# Mutating a helical minibinder against a DNA gyrase inhibitor

The target was a DNA gyrase inhibitor from Enterobacterales, with this sequence: MTVRIEDKSAERVVGVRVVGPYPQTIPQGCQRLMAWQQQHQVPLGKWLVLYWDDPAEVAPERLRADVVFTVADDFVLPTSGSEGFALQTLPAGQYAIYNVRVSDGDFERVWGDFYQRELPASGYQPVEGVSYEHYLNDCEADGYFDLDIYQTVKKG

The starting binder was a 91-residue helical protein: SERLREWRRLRVLAFEAAALLMFHLRGNLSPEVRRELESALEAYYRFIRAMRENGADFSNPEVQREADELIRRFRRFMRAFYEERQRERNQ

The predicted pose of the binder on its target:
């Protein structure tokens, strides 16, 4: 059993909002955040993508996401060079967490397994809130991805 | 449902695109693995072009075909990349 349920405290994050079709805008946001982080030498925390809209209900050009990483509680945005970047707080709450290693690039199976089998089997239901990914390893060095998939839940 | 499957695919494609661009910038790959990366990047740009030419309609059959090809080429790249990194560890 690879799904666990945790009560998580709030976390501070910094990043950039992107708006538009996710396959186009999220890579652009990642490039912007990476360049900004290197320029300002900000200590890098957990790298996350936050998805705020349902593509079935929101037109592609209006789809919102944030590309962010966690920072220390006392972090303050640099006063210059931070246009479009913002601080926000990931909500505290109950999360389902699915840990997986992907060495063959089959991310469709991984997401399908989580939402169609593992989460239902846990006895918990997804709720309105946040879903995100936390990348646990250096994939460039390792050749595979270890990740946690997070989804806000309640017991069903 | 079909809506949940489509949402998952969009997230997968967003992740795969971000990963390809990251690996491309780093450039620390053998010629063999680099060829697979470049093939997957070609599929990504074809997919983006199809999205743009079809009003960002992800349900469009041409967009779906290009998404399928990107996913397929990304998997091929990742398998080659994994194998290369494992060979390096075993040396």
């Amino acid at each position: 059993m690879t799904v666990r349920i945790e009560d998580k405290s709030a976390e501070r994050v910094v990043g950039v909002r992107v708006v538009g079709p996710y396959p186009q805008t999220i890579p652009q946001g990642c490039q912007r955040l990476m360049a900004w982080q290197q320029q300002h030498q900000v200590p890098l925390g957990k790298w996350l993508v936050l998805y705020w809209d349902d593509p079935a209900e929101v037109a592609p050009e209006r789809l919102r996401a944030d590309v962010v990483f966690t920072v220390a509680d006392d972090f303050v945005l640099p006063t210059s060079g931070s246009e479009g970047f913002a601080l926000q707080t990931l909500p505290a709450g109950q999360y389902a967490i699915y840990n997986v290693r992907v060495s063959d690039g089959d991310f469709e199976r991984v997401w399908g397994d989580f939402y169609q089998r593992e989460l239902p089997a846990s006895g918990y239901q997804p709720v309105e809130g946040v879903s995100y990914e936390h990348y646990l390893n250096d994939c460039e060095a390792d050749g595979y991805f270890d990740l946690d998939i997070y989804q806000t839940v309640k017991k069903g | 449902s079909e809506r949940l499957r489509e949402w998952r695919r969009l997230r997968v494609l967003a992740f795969e695109a971000a990963a390809l661009l990251m690996f491309h910038l780093r450039g620390n790959l053998s010629p063999e693995v680099r060829r697979e990366l470049e093939s997957a990047l070609e599929a990504y740009y074809r997919f983006i072009r199809a999205m743009r030419e079809n009003g960002a309609d992800f349900s469009n059959p041409e967009v779906q075909r290009e998404a399928d090809e990107l996913i397929r080429r990304f998997r091929r790249f990742m398998r080659a990349f994994y194998e290369e990194r494992q060979r390096e560890r075993n040396q």

The binder's first helix lay across a largely aromatic and nonpolar site that included target Y22, P23, P27, F107, W111, Y135 and F145, with acidic E108 and E133 alongside. Its second helix approached target P23 and Q24, and its third covered target residues 103–108 and 139–145. Every structure here was predicted, and every outcome came from computation on those models, not from measurement.

Mutations always refer to the binder. Each mutant was made from, and compared with, the running best, which at first was the starting design.

Mutant 1. L13A shortened a first-helix leucine that rested on target P23. With this mutation present, the binder's predicted hold loosened, and it was not kept. Alanine still reached P23, and binder I48 and M51 came into contact with that proline too. Leucine probably covered the nonpolar ring more fully than a methyl group could.

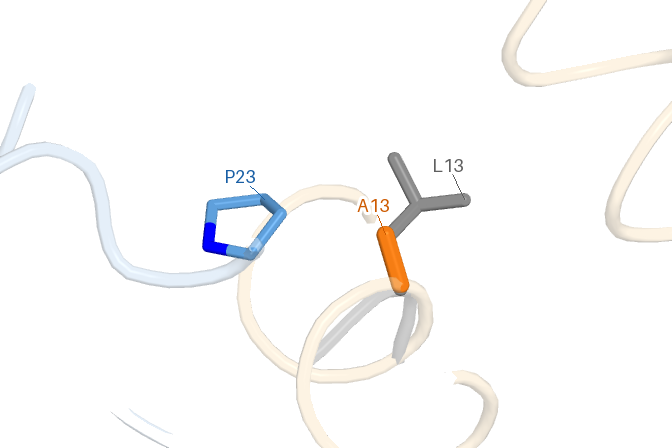
L13A beside target P23, with the old side chain gray, the new one orange and target residues blue. Dashes in these pictures mark polar contacts in a single prediction; the text counts only contacts that most of the models share.

Mutant 2. F23L replaced a first-helix aromatic ring that touched target C139, E140 and F145. Against the target, this form was predicted to perform better, and it became the running best. Of those partners, leucine kept only E140, while contacts shifted elsewhere along the helix. The smaller side chain may have let the helix settle more comfortably, though the contacts did not clearly explain the gain.

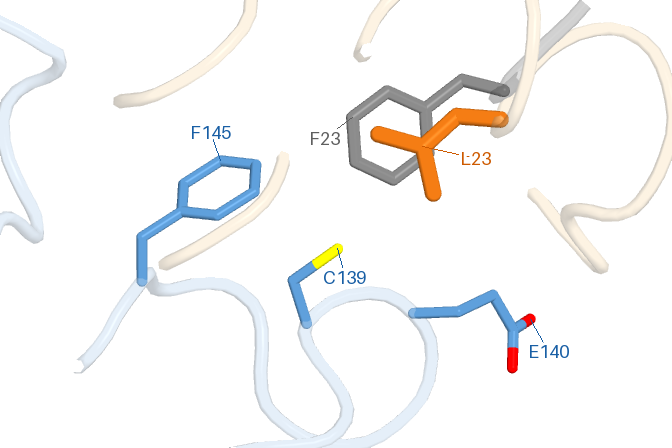
F23L with target C139, E140 and F145.

Mutant 3. F15V changed a residue in the middle of the first helix that lay against target F107, Y135 and F145. It produced tighter predicted binding and was carried forward alongside F23L. Valine gave up F145 but reached W111, and binder R11 regained its own contact with W111. A compact nonpolar side chain apparently sufficed among so many target rings.

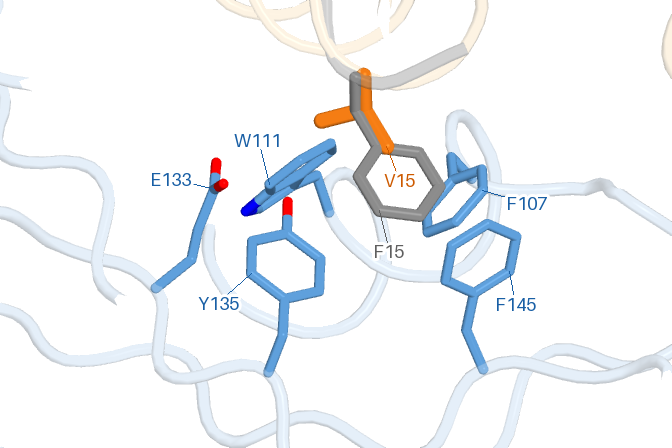
F15V with target F107, W111, E133, Y135 and F145.

Mutant 4. I48L swapped a second-helix isoleucine, which leaned on target Q24, for its isomer. Compared with the running best, it was predicted to preserve affinity, and it was not adopted. Leucine met the same glutamine, suggesting that the position of the branch mattered little here.

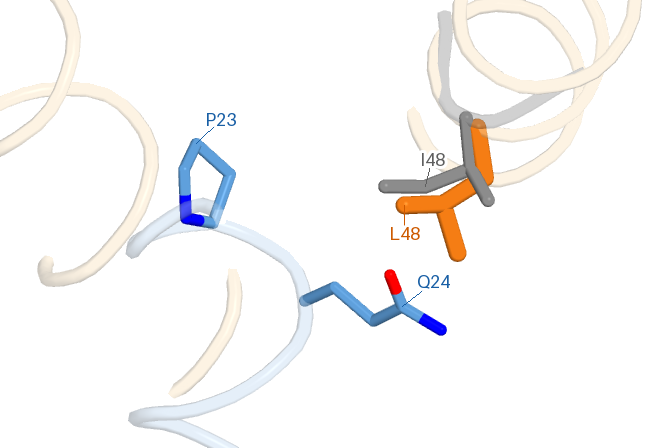
I48L near target P23 and Q24.

Mutant 5. A19S added a hydroxyl to a first-helix alanine that contacted target F145. With serine present, the modelled grip held about steady, so the running best stayed. Serine only grazed F145, while binder W7 gained a hydrogen bond to target Y22 and binder A17 left target P27. Small gains and losses may have cancelled.

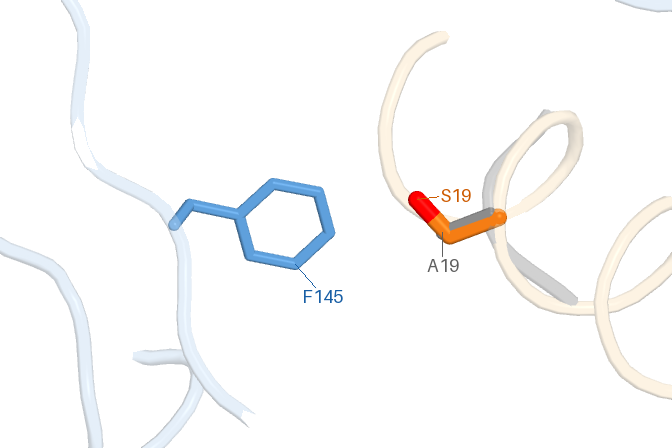
A19S next to target F145.

Mutant 6. R8K and L10I came together in the first helix, where R8 had lain along target W111, Y115 and Q116, and L10 against target P23. This form was predicted to perform worse than the running best and was dropped. Lysine kept W111 and met G112 but lost Y115 and Q116; isoleucine added target Y22 and P55. Arginine's broad, flat tip may have suited that surface better, or isoleucine may have fitted the helix poorly, but the pair could not separate these explanations.

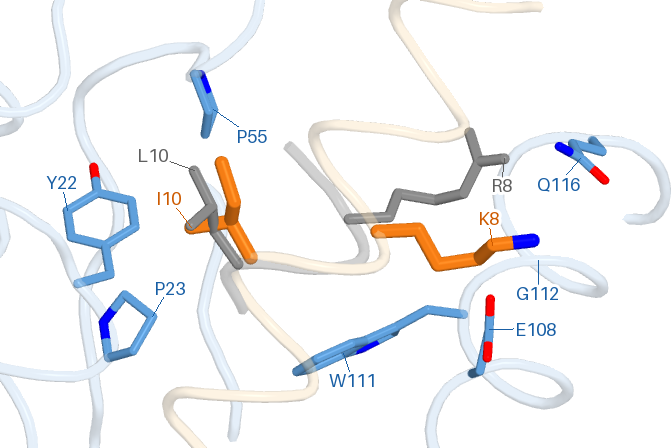
R8K and L10I with target Y22, P23, P55, E108, W111, G112 and Q116.

Mutant 7. V15F and A18V enlarged two first-helix residues: V15, which touched target F107, W111 and Y135, and A18, which touched target P27. They produced essentially unaltered predicted binding and were not kept. Phenylalanine again traded W111 for F145, and the new valine reached target C30 as well as P27. Since valine had been favored at position 15, A18V may have offset the returning ring, but it was never tested alone.

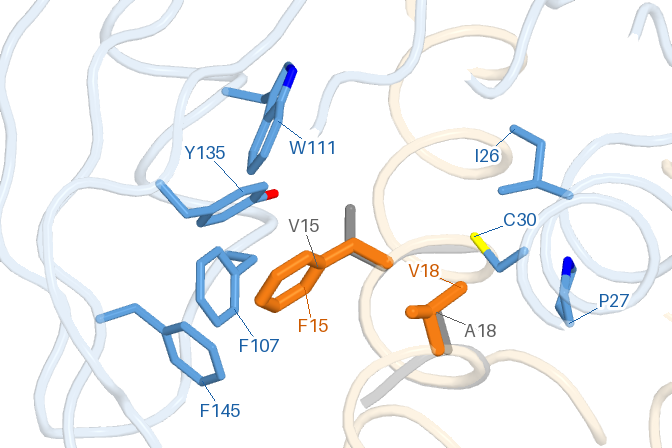
V15F and A18V with target I26, P27, C30, F107, W111, Y135 and F145.

Mutant 8. V15R put a charge where valine met target F107, W111 and Y135, and L23F restored the ring where leucine met target E140. Compared with the running best, the pair was predicted to reduce affinity sharply, and it was discarded. Arginine hydrogen-bonded to Y135 but lost W111, and phenylalanine recovered target C139 and F145. Burying a charge among aromatic rings was plausibly costly, although L23F also undid an earlier gain, so the blame could not be divided.

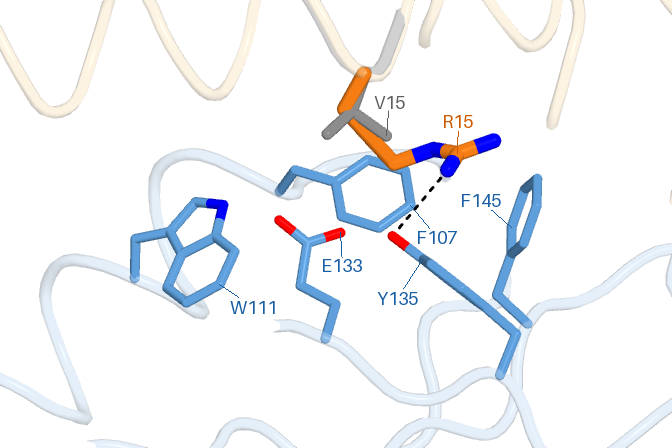
V15R with target F107, W111, E133, Y135 and F145.

Mutant 9. R8K and R9Q replaced neighboring first-helix arginines. R8 had contacted target W111, Y115 and Q116, and R9 had formed a salt bridge with target E108. With both mutations present, the predicted hold loosened greatly, and neither was kept. Lysine merely brushed the target, glutamine found no lasting partner, and binder R11 lost its hydrogen bond to target Y115. Losing surface coverage and a charge pair together probably weakened this whole stretch.

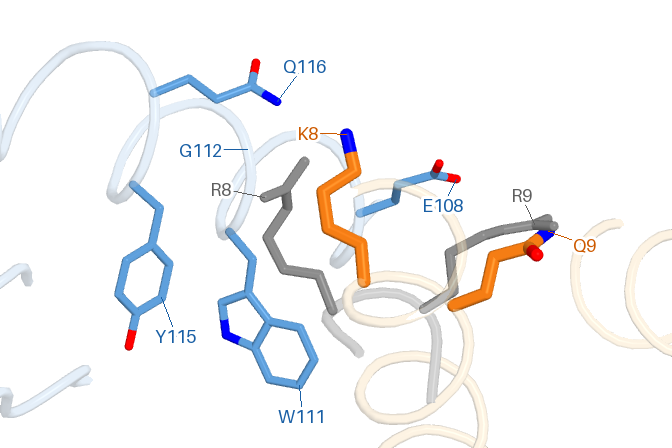
R8K and R9Q with target E108, W111, G112, Y115 and Q116.

Mutant 10. R11L replaced a well-connected first-helix arginine. It had nestled against target Y22, Y51 and W111, hydrogen-bonded to Y115 and S131, and formed a salt bridge with E133. The leucine form was predicted to perform worse and was set aside. It retained only Y51 and W111. Leucine could mimic arginine's nonpolar stem, but the pocket apparently also wanted the charged, hydrogen-bonding tip.

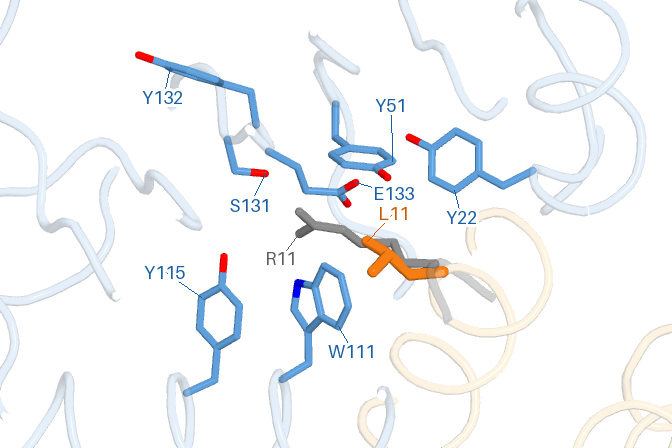
R11L with target Y22, Y51, W111, Y115, S131, Y132 and E133.

Mutant 11. A17L enlarged a first-helix alanine that sat against target P27. It produced much weaker predicted binding, so alanine stayed. Leucine touched target P23 as well as P27, but binder R8, V15 and A18 lost their respective contacts with target Y115, W111 and P27. The extra bulk probably propped the helix away from the surface, showing how a local gain can cost contacts several turns away.

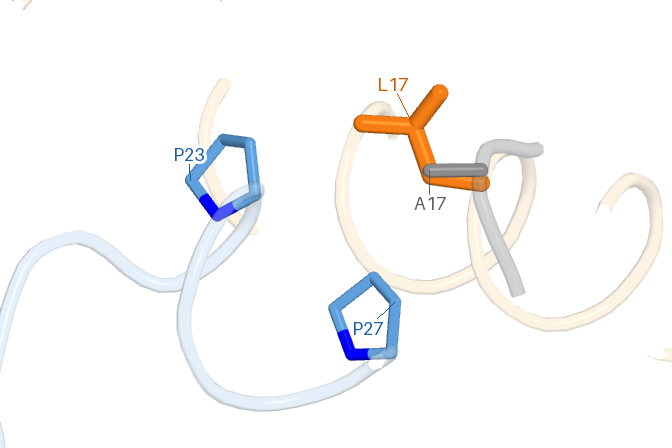
A17L beside target P23 and P27.

Mutant 12. R9H changed only the arginine that paired with target E108. Compared with the running best, it was predicted to reduce affinity and was not retained. Histidine, shorter and mostly uncharged, made no persistent contact with the target. Like glutamine earlier, it failed to replace the salt bridge, and this single mutation supported the inference that the pairing mattered.

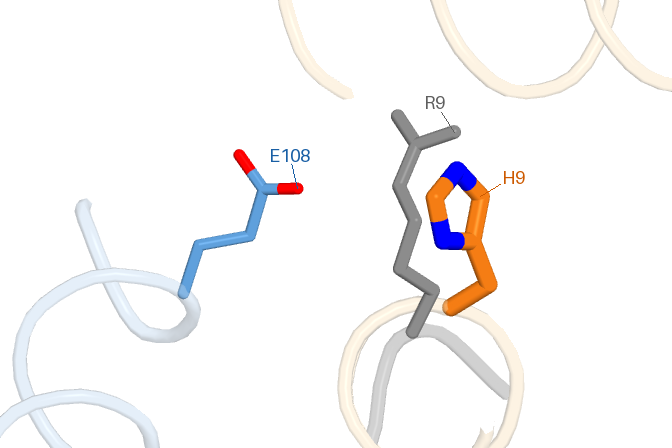
R9H near target E108.

Mutant 13. V12T and M22Y introduced hydroxyl groups into the first helix. V12 had rested on target F107 and E108, while M22 had only skimmed target M34 and C139. With both present, the predicted hold tightened, and this mutant became the running best. Threonine hydrogen-bonded to target W111 and the backbone of E108. The new tyrosine lay against target M34, C139 and E140 and hydrogen-bonded to D138. Both seemed to supply polar partners without giving up close packing, but neither could be credited alone.

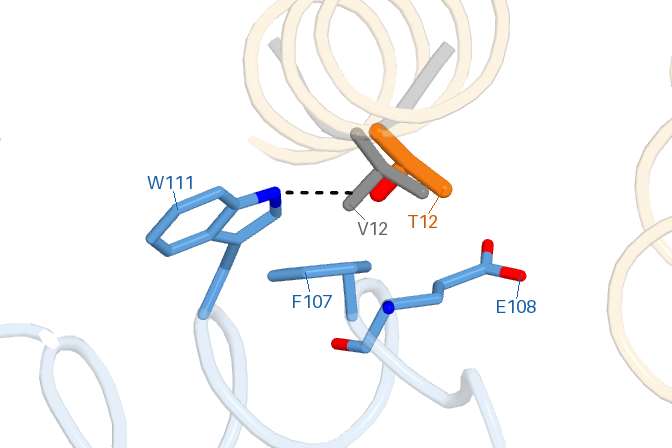
V12T with target F107, E108 and W111.

Mutant 14. E16D shortened a first-helix glutamate that made only glancing contact with target G105. This form was predicted to perform on a par with the running best and was not adopted. Aspartate stayed at the margin, brushing target G105 and F107, which suggested that side-chain length mattered little there.

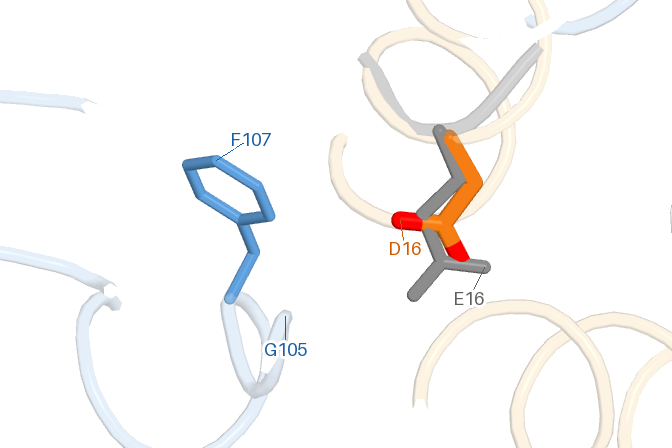
E16D near target G105 and F107.

Mutant 15. F74M replaced a third-helix ring that rested on target G105, F107 and F145. It produced weaker predicted binding, so phenylalanine remained. Methionine kept no consistent contact with the target, and distant binder L4 and W7 lost contacts too. A flexible chain probably could not fill the space between the helices and the target's rings as a rigid aromatic group did.

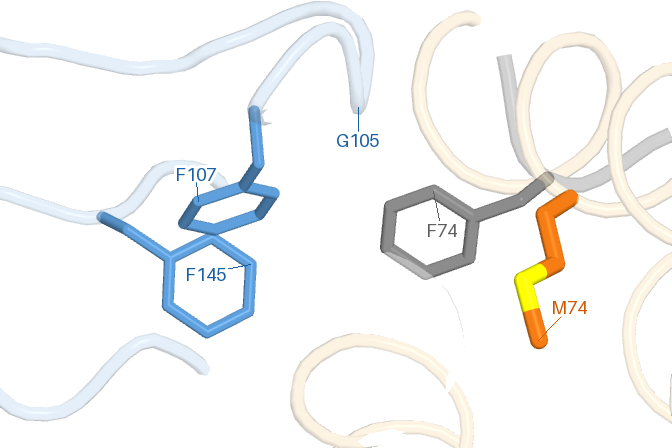
F74M with target G105, F107 and F145.

The best design overall was mutant 13, carrying V12T, F15V, M22Y and F23L. It was predicted to bind far better than the starting design, and its interface was modelled with confidence. Its sequence was: SERLREWRRLRTLAVEAAALLYLHLRGNLSPEVRRELESALEAYYRFIRAMRENGADFSNPEVQREADELIRRFRRFMRAFYEERQRERNQ

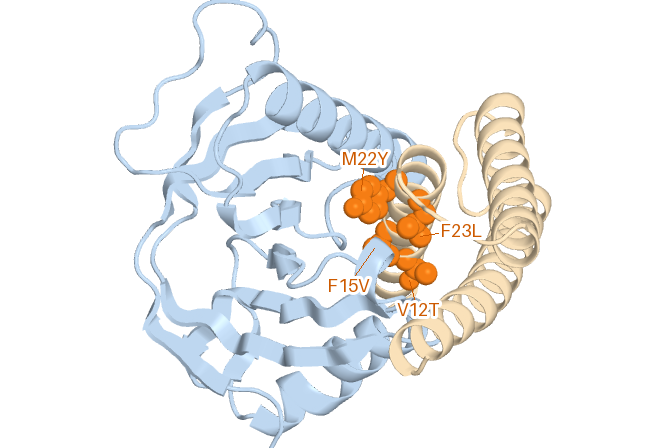
The whole final complex, with the target pale blue, the binder pale orange and side chains that differ from the start shown as orange spheres.

For this target, the predictions favored a closely seated first helix supported by the third. Binder R9 and R11 supplied long, positive side chains for target E108 and E133, and both mutants carrying lysine in place of R8 fared worse, though never with that mutation alone. The nonpolar contacts favored leucine at binder position 13, little bulk at 17, compact valine at 15, leucine over phenylalanine at 23, and an aromatic ring at 74. Hydrogen-bonding threonine at 12 and tyrosine at 22 were favored as a pair, while positions 16, 19 and 48 tolerated conservative changes. The models argued against removing the salt bridges, crowding target P27, shrinking the cover on target P23, replacing the ring at 74 with a flexible chain and, more tentatively, burying a charge at 15.